# Substitutions in a minibinder against a Microbacterium DivIVA domain-containing protein

The target was a DivIVA domain-containing protein from Microbacterium.

Target sequence: MAKKARQPLEEWLASHPLRKPGLFGGEGYSRRAVDEVTDKIVDRLRADRQYMDLIKKLDFPRAPRAEAYDIAAVDDLFDNLKWGSDPRH

Starting minibinder: HLSLMQQHGIALVEEFENSPESAQDRAEIIEALESGATDDDLRALFAKNKERDKERERARNAQ

Predicted starting complex, target first:
């Protein structure tokens, strides 16, 4: 039994699971800009549709730590999405 | 008709379209789609291609 049943990827993404920049990063990628894209990807996943066009030309603006996601976390997420891998590790 | 993973394979082929380095990766994805590979088979193939792409990038950066 999956006592902790795997959350569908789109539900995990919709929860905005990315961490904020850590102790060593001042800036990160704008949370607002990243959420705009990930919310569109969530819509695509719910519709069982491809999302590659949404991630081909990503160029997120930088934002202060309080309004940002960690750069490495964002890069890893989108690298996994590019290759169809599970980003939830 | 097409599963999301099959659609993803088509998208990767299109992404690789102008990349001679990825010609083998394209050919493998196309063959898998034509042979009716399962979603799990496609997932494994994409993971293999991701690692190959990373290795190509490391090799370029070492030059």
């Amino acid at each position: 039994m999956a006592k902790k049943a795997r959350q569908p990827l789109e539900e995990w993404l919709a929860s905005h699971p990315l961490r904020k920049p850590g102790l060593f990063g001042g800036e990160g990628y704008s949370r607002r800009a990243v959420d705009e894209v990930t919310d569109k990807i969530v819509d695509r996943l719910r519709a069982d549709r491809q999302y590659m066009d949404l991630i081909k030309k990503l160029d997120f603006p930088r934002a202060p730590r309080a309004e940002a996601y960690d750069i490495a976390a964002v890069d890893d997420l989108f690298d996994n999405l590019k290759w169809g891998s599970d980003p939830r590790h | 008709h097409l599963s999301l993973m099959q659609q993803h394979g088509i998208a990767l082929v299109e992404e690789f379209e102008n990349s001679p380095e990825s010609a083998q990766d394209r050919a493998e994805i196309i063959e898998a789609l034509e042979s009716g590979a399962t979603d799990d088979d496609l997932r494994a193939l994409f993971a293999k291609n991701k690692e190959r792409d990373k290795e190509r990038e490391r090799a370029r950066n070492a030059q």

All structures and binding outcomes here were computed, and none was measured.

## Design 1: E15→N

With E15→N in helix 1, the binder was predicted to bind better than the starting design. Glutamate had only grazed target K56, whereas the shorter, neutral asparagine lay against both K56 and M52, which may suit this partly nonpolar patch. Binder F16 also shifted from target W83 toward M52 and K56. Although binder K50 lost its salt bridge to target D79, and binder H8 its hydrogen bond to target Q50, this became the baseline.

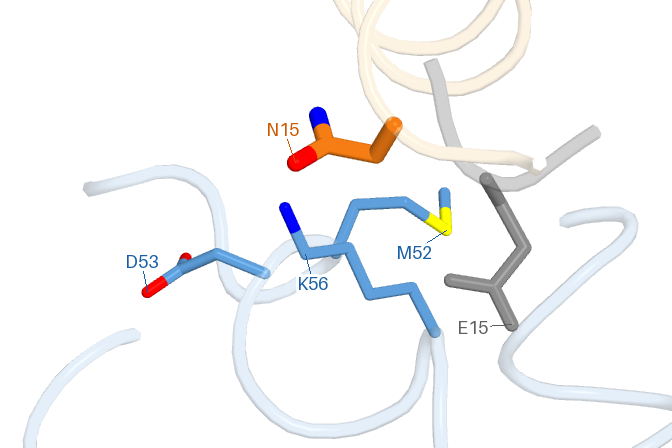
E15→N near target M52, D53 and K56, with the old binder overlaid on the new pose (old side chain gray, new orange, target residues blue). Here and below, any dashes link polar atoms that lie close in one sampled model; the description keeps to bonds found in a majority of the models.

## Design 2: A11→W, F16→W

Putting tryptophan at helix 1 positions 11 and 16 gave a design predicted to bind far worse, so the baseline stayed. A11 had rested against target Q50 and M52, and F16 against target M52, K56 and K82. The variant could not be placed reliably. Crowding was a plausible cause, though either ring could have been responsible.

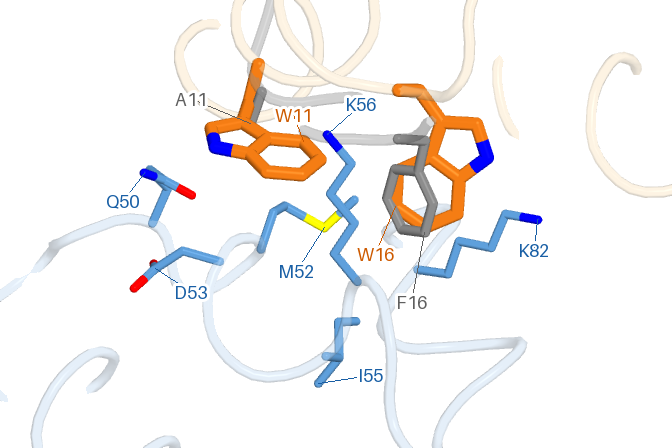
A11→W and F16→W with target Q50, M52, K56 and K82.

## Design 3: H8→N, N15→E

H8→N with N15→E was predicted to bind far worse and was discarded. In helix 1, H8 had touched target Y51, M52 and G84 and hydrogen-bonded to the backbone of K82 and G84. No convincing complex emerged without it. Since the starting design had formed an interface with E15, suspicion fell on asparagine 8, which may lack the ring's reach and packing surface.

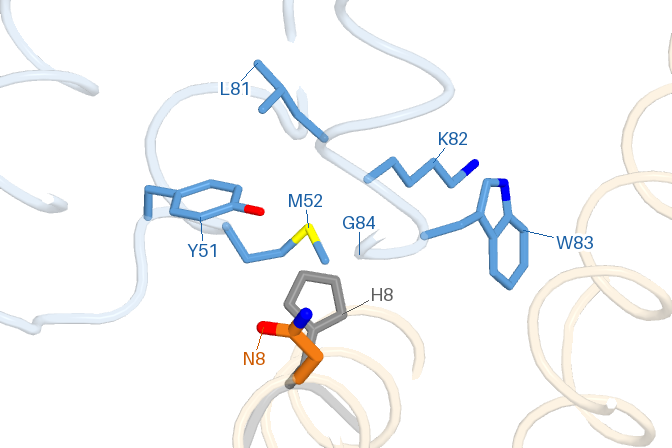
H8→N beside target Y51, M52, K82 and G84.

## Design 4: A11→I

A11→I alone was predicted to make binding far worse. The alanine methyl had sat against target Q50 and M52, and with isoleucine there was no dependable binding arrangement. The branched side chain probably needed more room than helix 1 had at this spot. Alanine was retained.

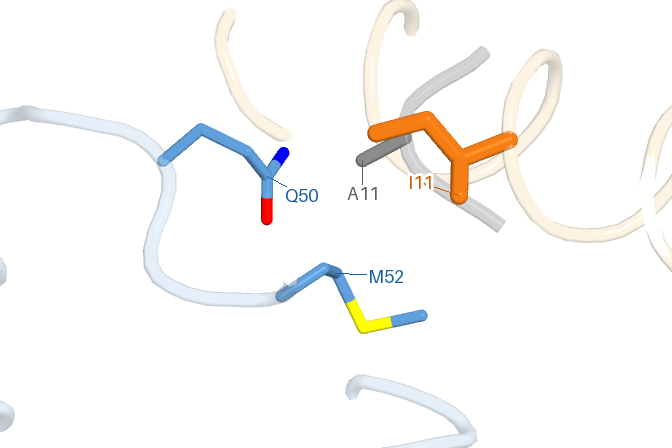
A11→I next to target Q50 and M52.

## Design 5: H8→N, N15→E, K50→R

The combination of H8→N, N15→E and K50→R was also predicted to bind far worse than the baseline. In helix 3, K50 had lain along target D79, N80 and W83, hydrogen-bonding to N80. Arginine kept the positive charge, but the binder's placement was uncertain, as in design 3. This showed only that arginine did not rescue the other two substitutions, and none was kept.

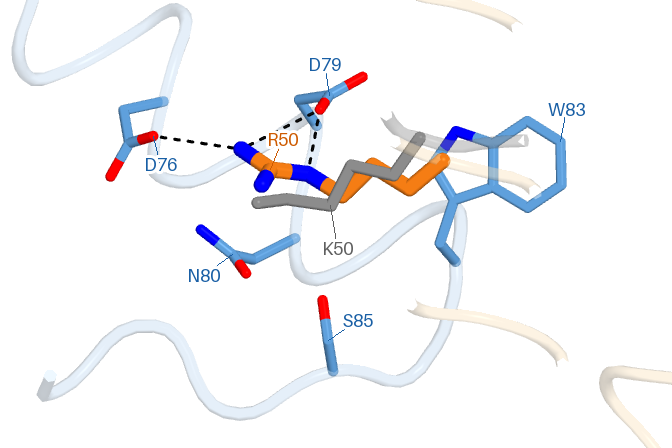
K50→R near target D79, N80 and W83.

## Design 6: D53→N

Binding was predicted to be far worse after D53→N in helix 3. The binder's aspartate had formed a salt bridge with target K82, and had both touched and hydrogen-bonded to target W83. Asparagine is similar in size but uncharged, so the loss of a well-defined complex suggested that the carboxylate mattered. D53 stayed.

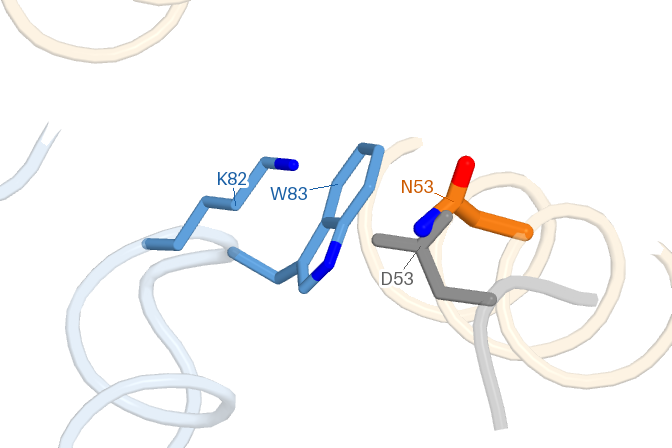
Binder D53→N with target K82 and W83.

## Design 7: N15→E, E17→K

The design carrying N15→E and E17→K was predicted to bind far worse and was dropped. The binder moved to a different pose, where residue 15 had left target M52 and K56. Loop residue 17, previously without a stable contact, now brushed target T38. Reversing its charge may have encouraged the move, but that substitution was never tried on the baseline alone.

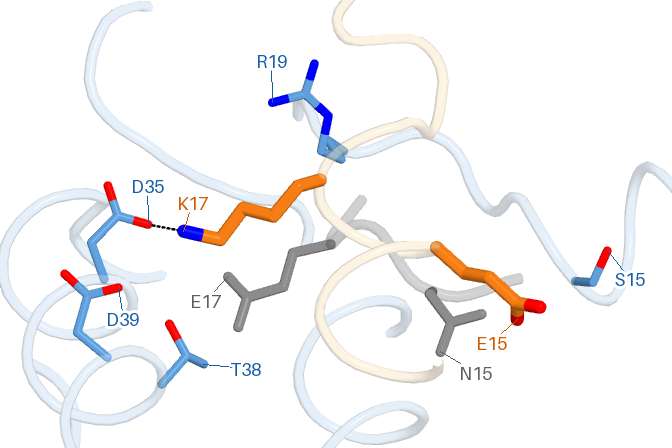
N15→E and E17→K with target R19, D35, T38 and D39, the old binder overlaid on the new pose.

## Design 8: Q7→S, N49→L, K50→F

Together, Q7→S, N49→L and K50→F were predicted to bind better, making a new baseline. Serine 7, like glutamine, only skimmed target Q50. In helix 3, leucine 49 replaced a polar amide against target W83. Phenylalanine 50 gave up the hydrogen bond to target N80 but kept contact with D79, N80 and W83 and reached S85. More nonpolar surface around the tryptophan was a likely benefit, although no substitution was isolated.

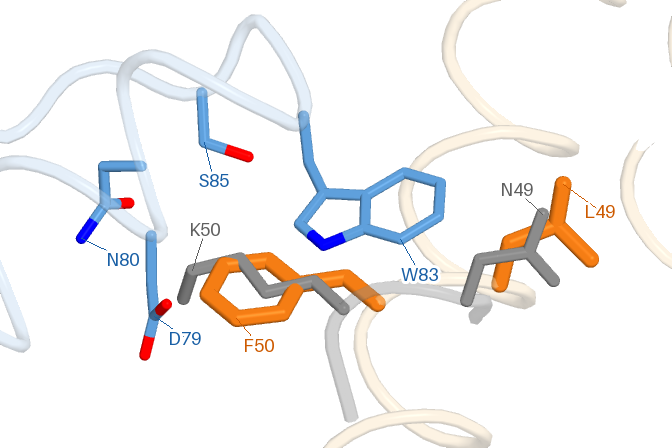
N49→L and K50→F against target D79, N80, W83 and S85.

## Design 9: A11→Q, F16→Y, D53→L

A11→Q, F16→Y and D53→L yielded a binder predicted to bind far worse, and the baseline held. A11 had touched target Q50 and M52, F16 target K82, and binder D53 target W83. No trustworthy complex remained. Enlarging residue 11 and removing the charge at 53 each echoed an earlier setback, so the tyrosine could not be judged.

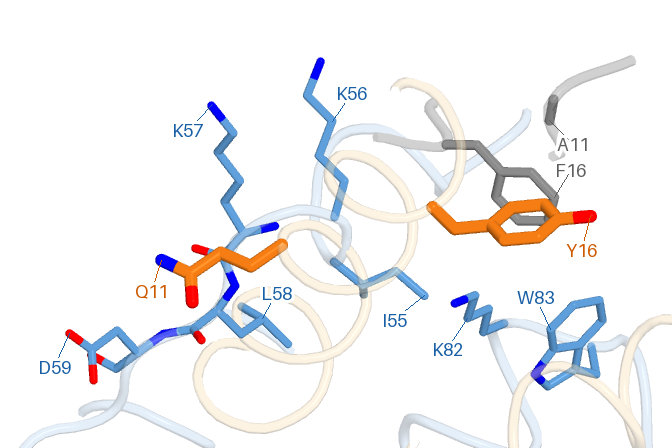
F16→Y and A11→Q, overlaid on the earlier pose, with target I55, K56, K82 and W83.

## Design 10: S22→H

S22→H, in the loop after helix 1, was predicted to bind worse. Serine had made no lasting contact, while histidine reached target W83. However, binder N15 lost its contacts with target M52 and K56, so the gain at one site may have cost more at another. The baseline kept serine.

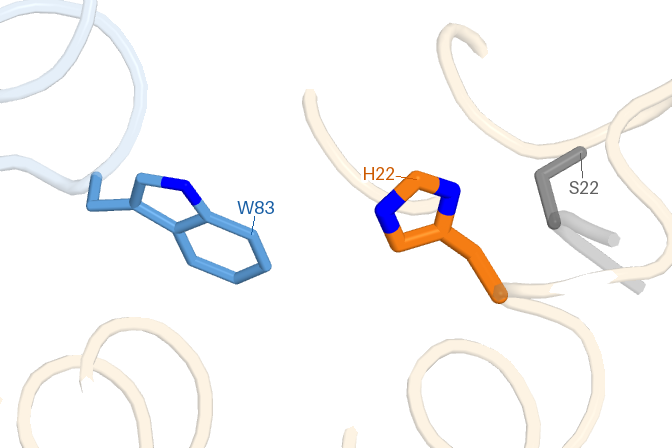
S22→H beside target W83.

## Design 11: A11→S, L12→F, F46→L

With A11→S, L12→F and F46→L, the design was predicted to bind better and became the baseline. Serine 11 was still small and still touched target Q50 and M52. Phenylalanine 12 kept leucine's contacts with target K82 and W83 but not M52. In helix 3, leucine 46 settled against W83, which phenylalanine had only grazed. Elsewhere, binder S7 drew closer to target Q50 and binder H8 left target Y51. The exchange of aromatic and aliphatic side chains may have fitted W83 better, but the credit belonged to the set.

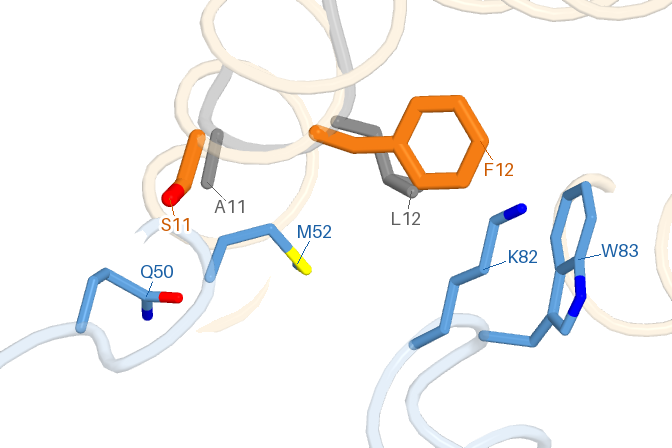
L12→F and A11→S with target Q50, M52, K82 and W83.

## Design 12: H8→Y, F12→M, L49→G

The trio H8→Y, F12→M and L49→G was predicted to bind far worse and was not adopted. H8 had hydrogen-bonded to the target backbone at K82 and G84, while F12 and L49 had flanked target W83. The variant had no credible docking position. Tyrosine cannot reproduce histidine's hydrogen-bond geometry, methionine lacks a flat ring, and glycine removes packing and weakens helices, so any could have contributed.

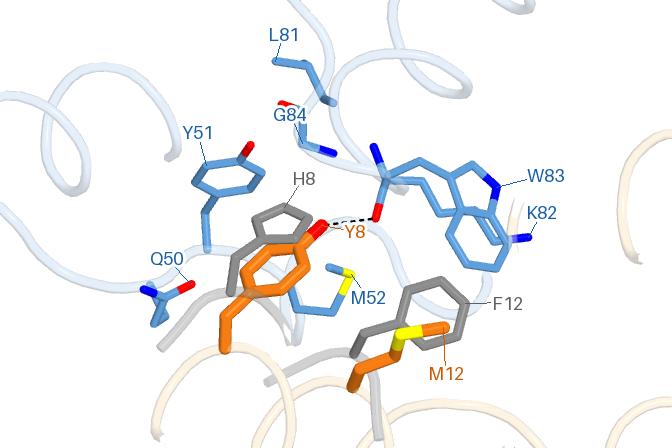
H8→Y and F12→M near target M52, K82, W83 and G84.

## Design 13: K54→R

K54→R in helix 3 was predicted to bind far worse. The lysine had no persistent target contact, and arginine preserved its charge, yet the complex became uncertain. The contacts did not explain this result. K54 was kept.

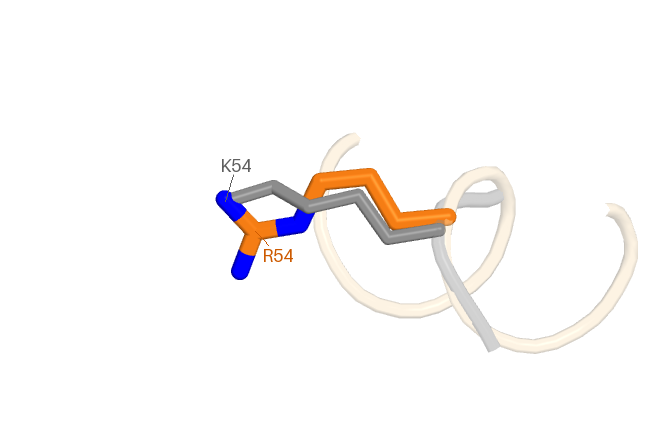
K54→R overlaid on the earlier pose, with no target residue close enough to draw.

## Design 14: F16→H, D25→S, L46→N

Combining F16→H, D25→S and L46→N gave a design predicted to bind far worse, leaving the baseline unchanged. F16 had covered target M52, K56 and K82, while D25 in helix 2 and L46 had touched target W83. No reliable placement was found. Making residues 16 and 46 polar and shortening residue 25 plausibly removed too much packing surface.

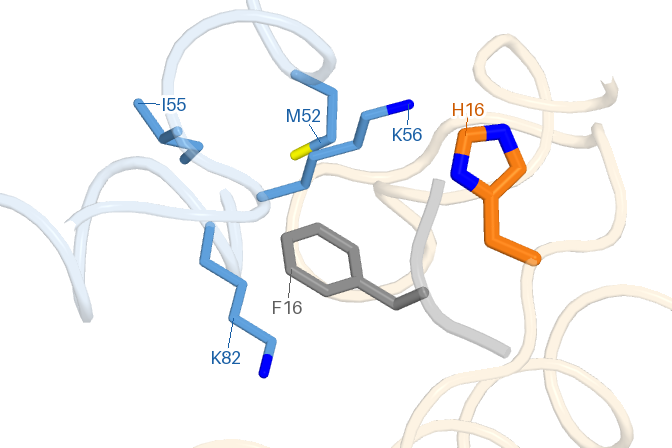
F16→H, overlaid on the earlier pose, with target M52, I55, K56 and K82.

## Design 15: T38→S

After T38→S, the binder was predicted to bind about as well as before. Neither side chain at this loop position made steady contact with the target, consistent with the lost methyl group mattering little. The baseline retained threonine.

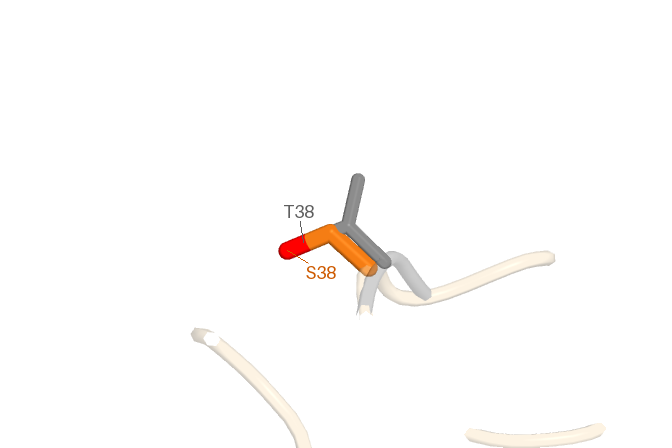
Binder T38→S, with no target residue near enough to show.

## Design 16: L4→F, L46→M, F50→I

L4→F, L46→M and F50→I were together predicted to bind far worse and were set aside. Leucine 4 had skimmed target Q50, and phenylalanine added only glancing contacts with target L45 and Y51. Methionine 46 still touched target W83. Isoleucine 50 also kept W83 but lost target D79, N80 and S85. That shrinking footprint was the most visible cost, suggesting that a broad ring suited position 50, though it was not tested separately.

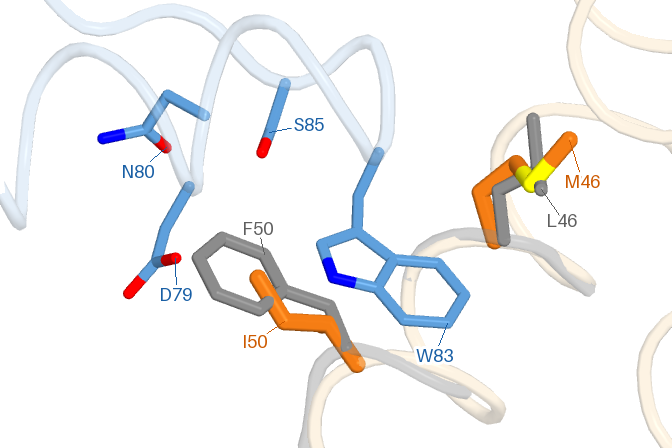
F50→I and L46→M with target D79, N80, W83 and S85.

## Design 17: S7→R, L49→A, D53→V

Predicted binding was far worse with S7→R, L49→A and D53→V, so none was carried forward. S7 had rested against target Q50, and binder L49 and D53 against target W83. The variant lacked a clear binding mode. Added bulk at 7, reduced packing at 49 and the missing carboxylate at 53 were all possible causes.

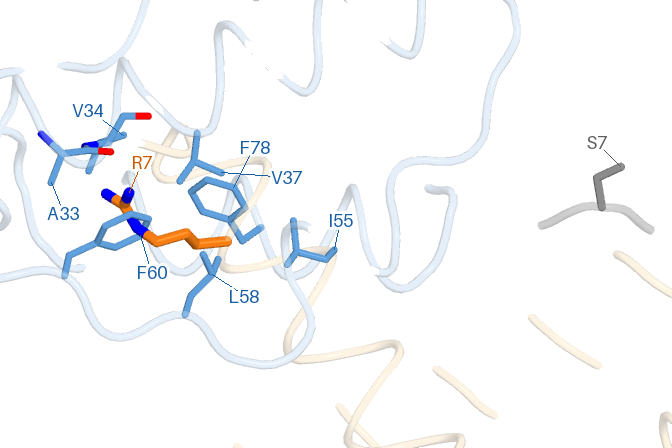
S7→R, overlaid on the earlier pose, near target V34, V37, I55 and F78.

## Design 18: S7→G, L46→V, F50→Q

The binder with S7→G, L46→V and F50→Q was predicted to bind far worse, and the baseline stood. S7 had touched target Q50, L46 target W83, and F50 target D79, N80, W83 and S85. Its placement was now unresolved. Shorter valine and polar glutamine probably covered the tryptophan less well, and glycine may have loosened helix 1.

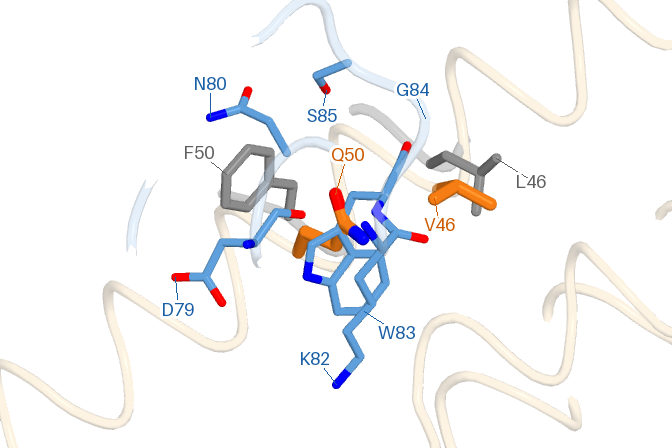
F50→Q and L46→V near target D79, N80, W83 and S85.

## Design 19: S22→H, Q24→E

S22→H with Q24→E was predicted to bind better and became the baseline. Where serine had made no stable contact, histidine 22 lay against target W83 and hydrogen-bonded to target K82. Residue 24 in helix 2 stayed clear of the target, and binder S11 lost contact with target M52. Unlike in design 10, histidine gained that hydrogen bond and N15 kept its contacts. The difference could have come from E24 or from the substitutions inherited from design 11.

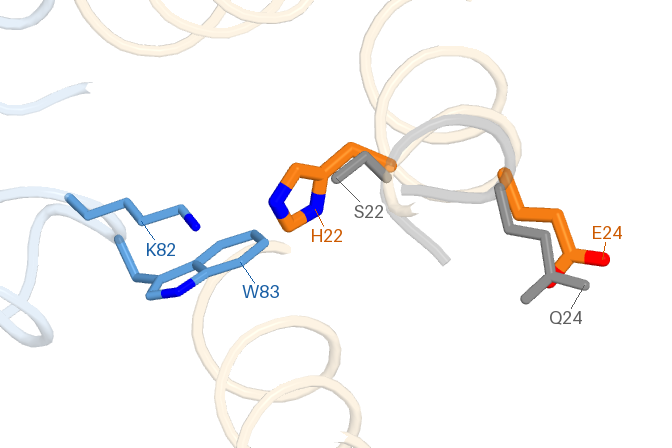
S22→H and Q24→E with target K82 and W83.

## What the predictions favored

Design 19 was the best overall, predicted to bind far better than the start, with a confidently modelled interface. It carried Q7→S, A11→S, L12→F, E15→N, S22→H, Q24→E, F46→L, N49→L and K50→F.

Final sequence: HLSLMQSHGISFVENFENSPEHAEDRAEIIEALESGATDDDLRALLAKLFERDKERERARNAQ

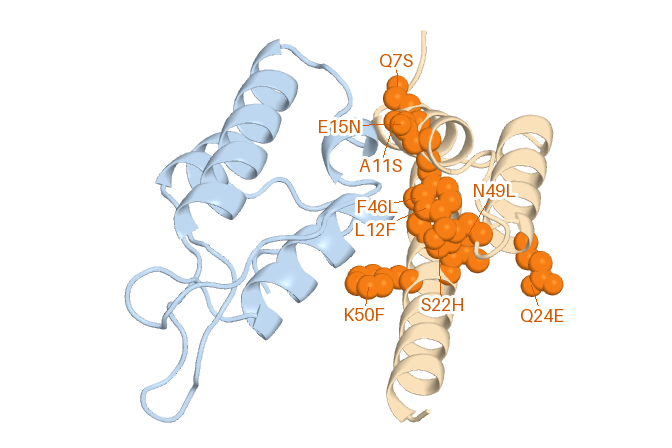
The final complex, with the target pale blue, the binder pale orange and side chains that differ from the start as orange spheres.

The predictions favored surrounding target W83. The binder did so with aromatic F12 and F50, aliphatic L46 and L49, and polar H22, D25 and D53. F50 also spanned target D79 and N80. The case for the nonpolar residues rested on combined substitutions, and H22 was favored only in its later context.

Along helix 1, the favored pattern was histidine at 8 to hydrogen-bond with the target backbone at K82 and G84, and a small alanine or serine at 11 beside target Q50. Neutral asparagine at 15 and phenylalanine at 16 covered target M52 and K56, with N15 hydrogen-bonding to K56 in the final model.

Single substitutions argued against isoleucine at binder position 11, glutamate at 15, asparagine in place of aspartate at 53 and, for unexplained reasons, arginine at 54. Combined substitutions gave weaker grounds for avoiding replacement of H8 or F16, loss of the ring at 50, and smaller or polar side chains at 46 and 49.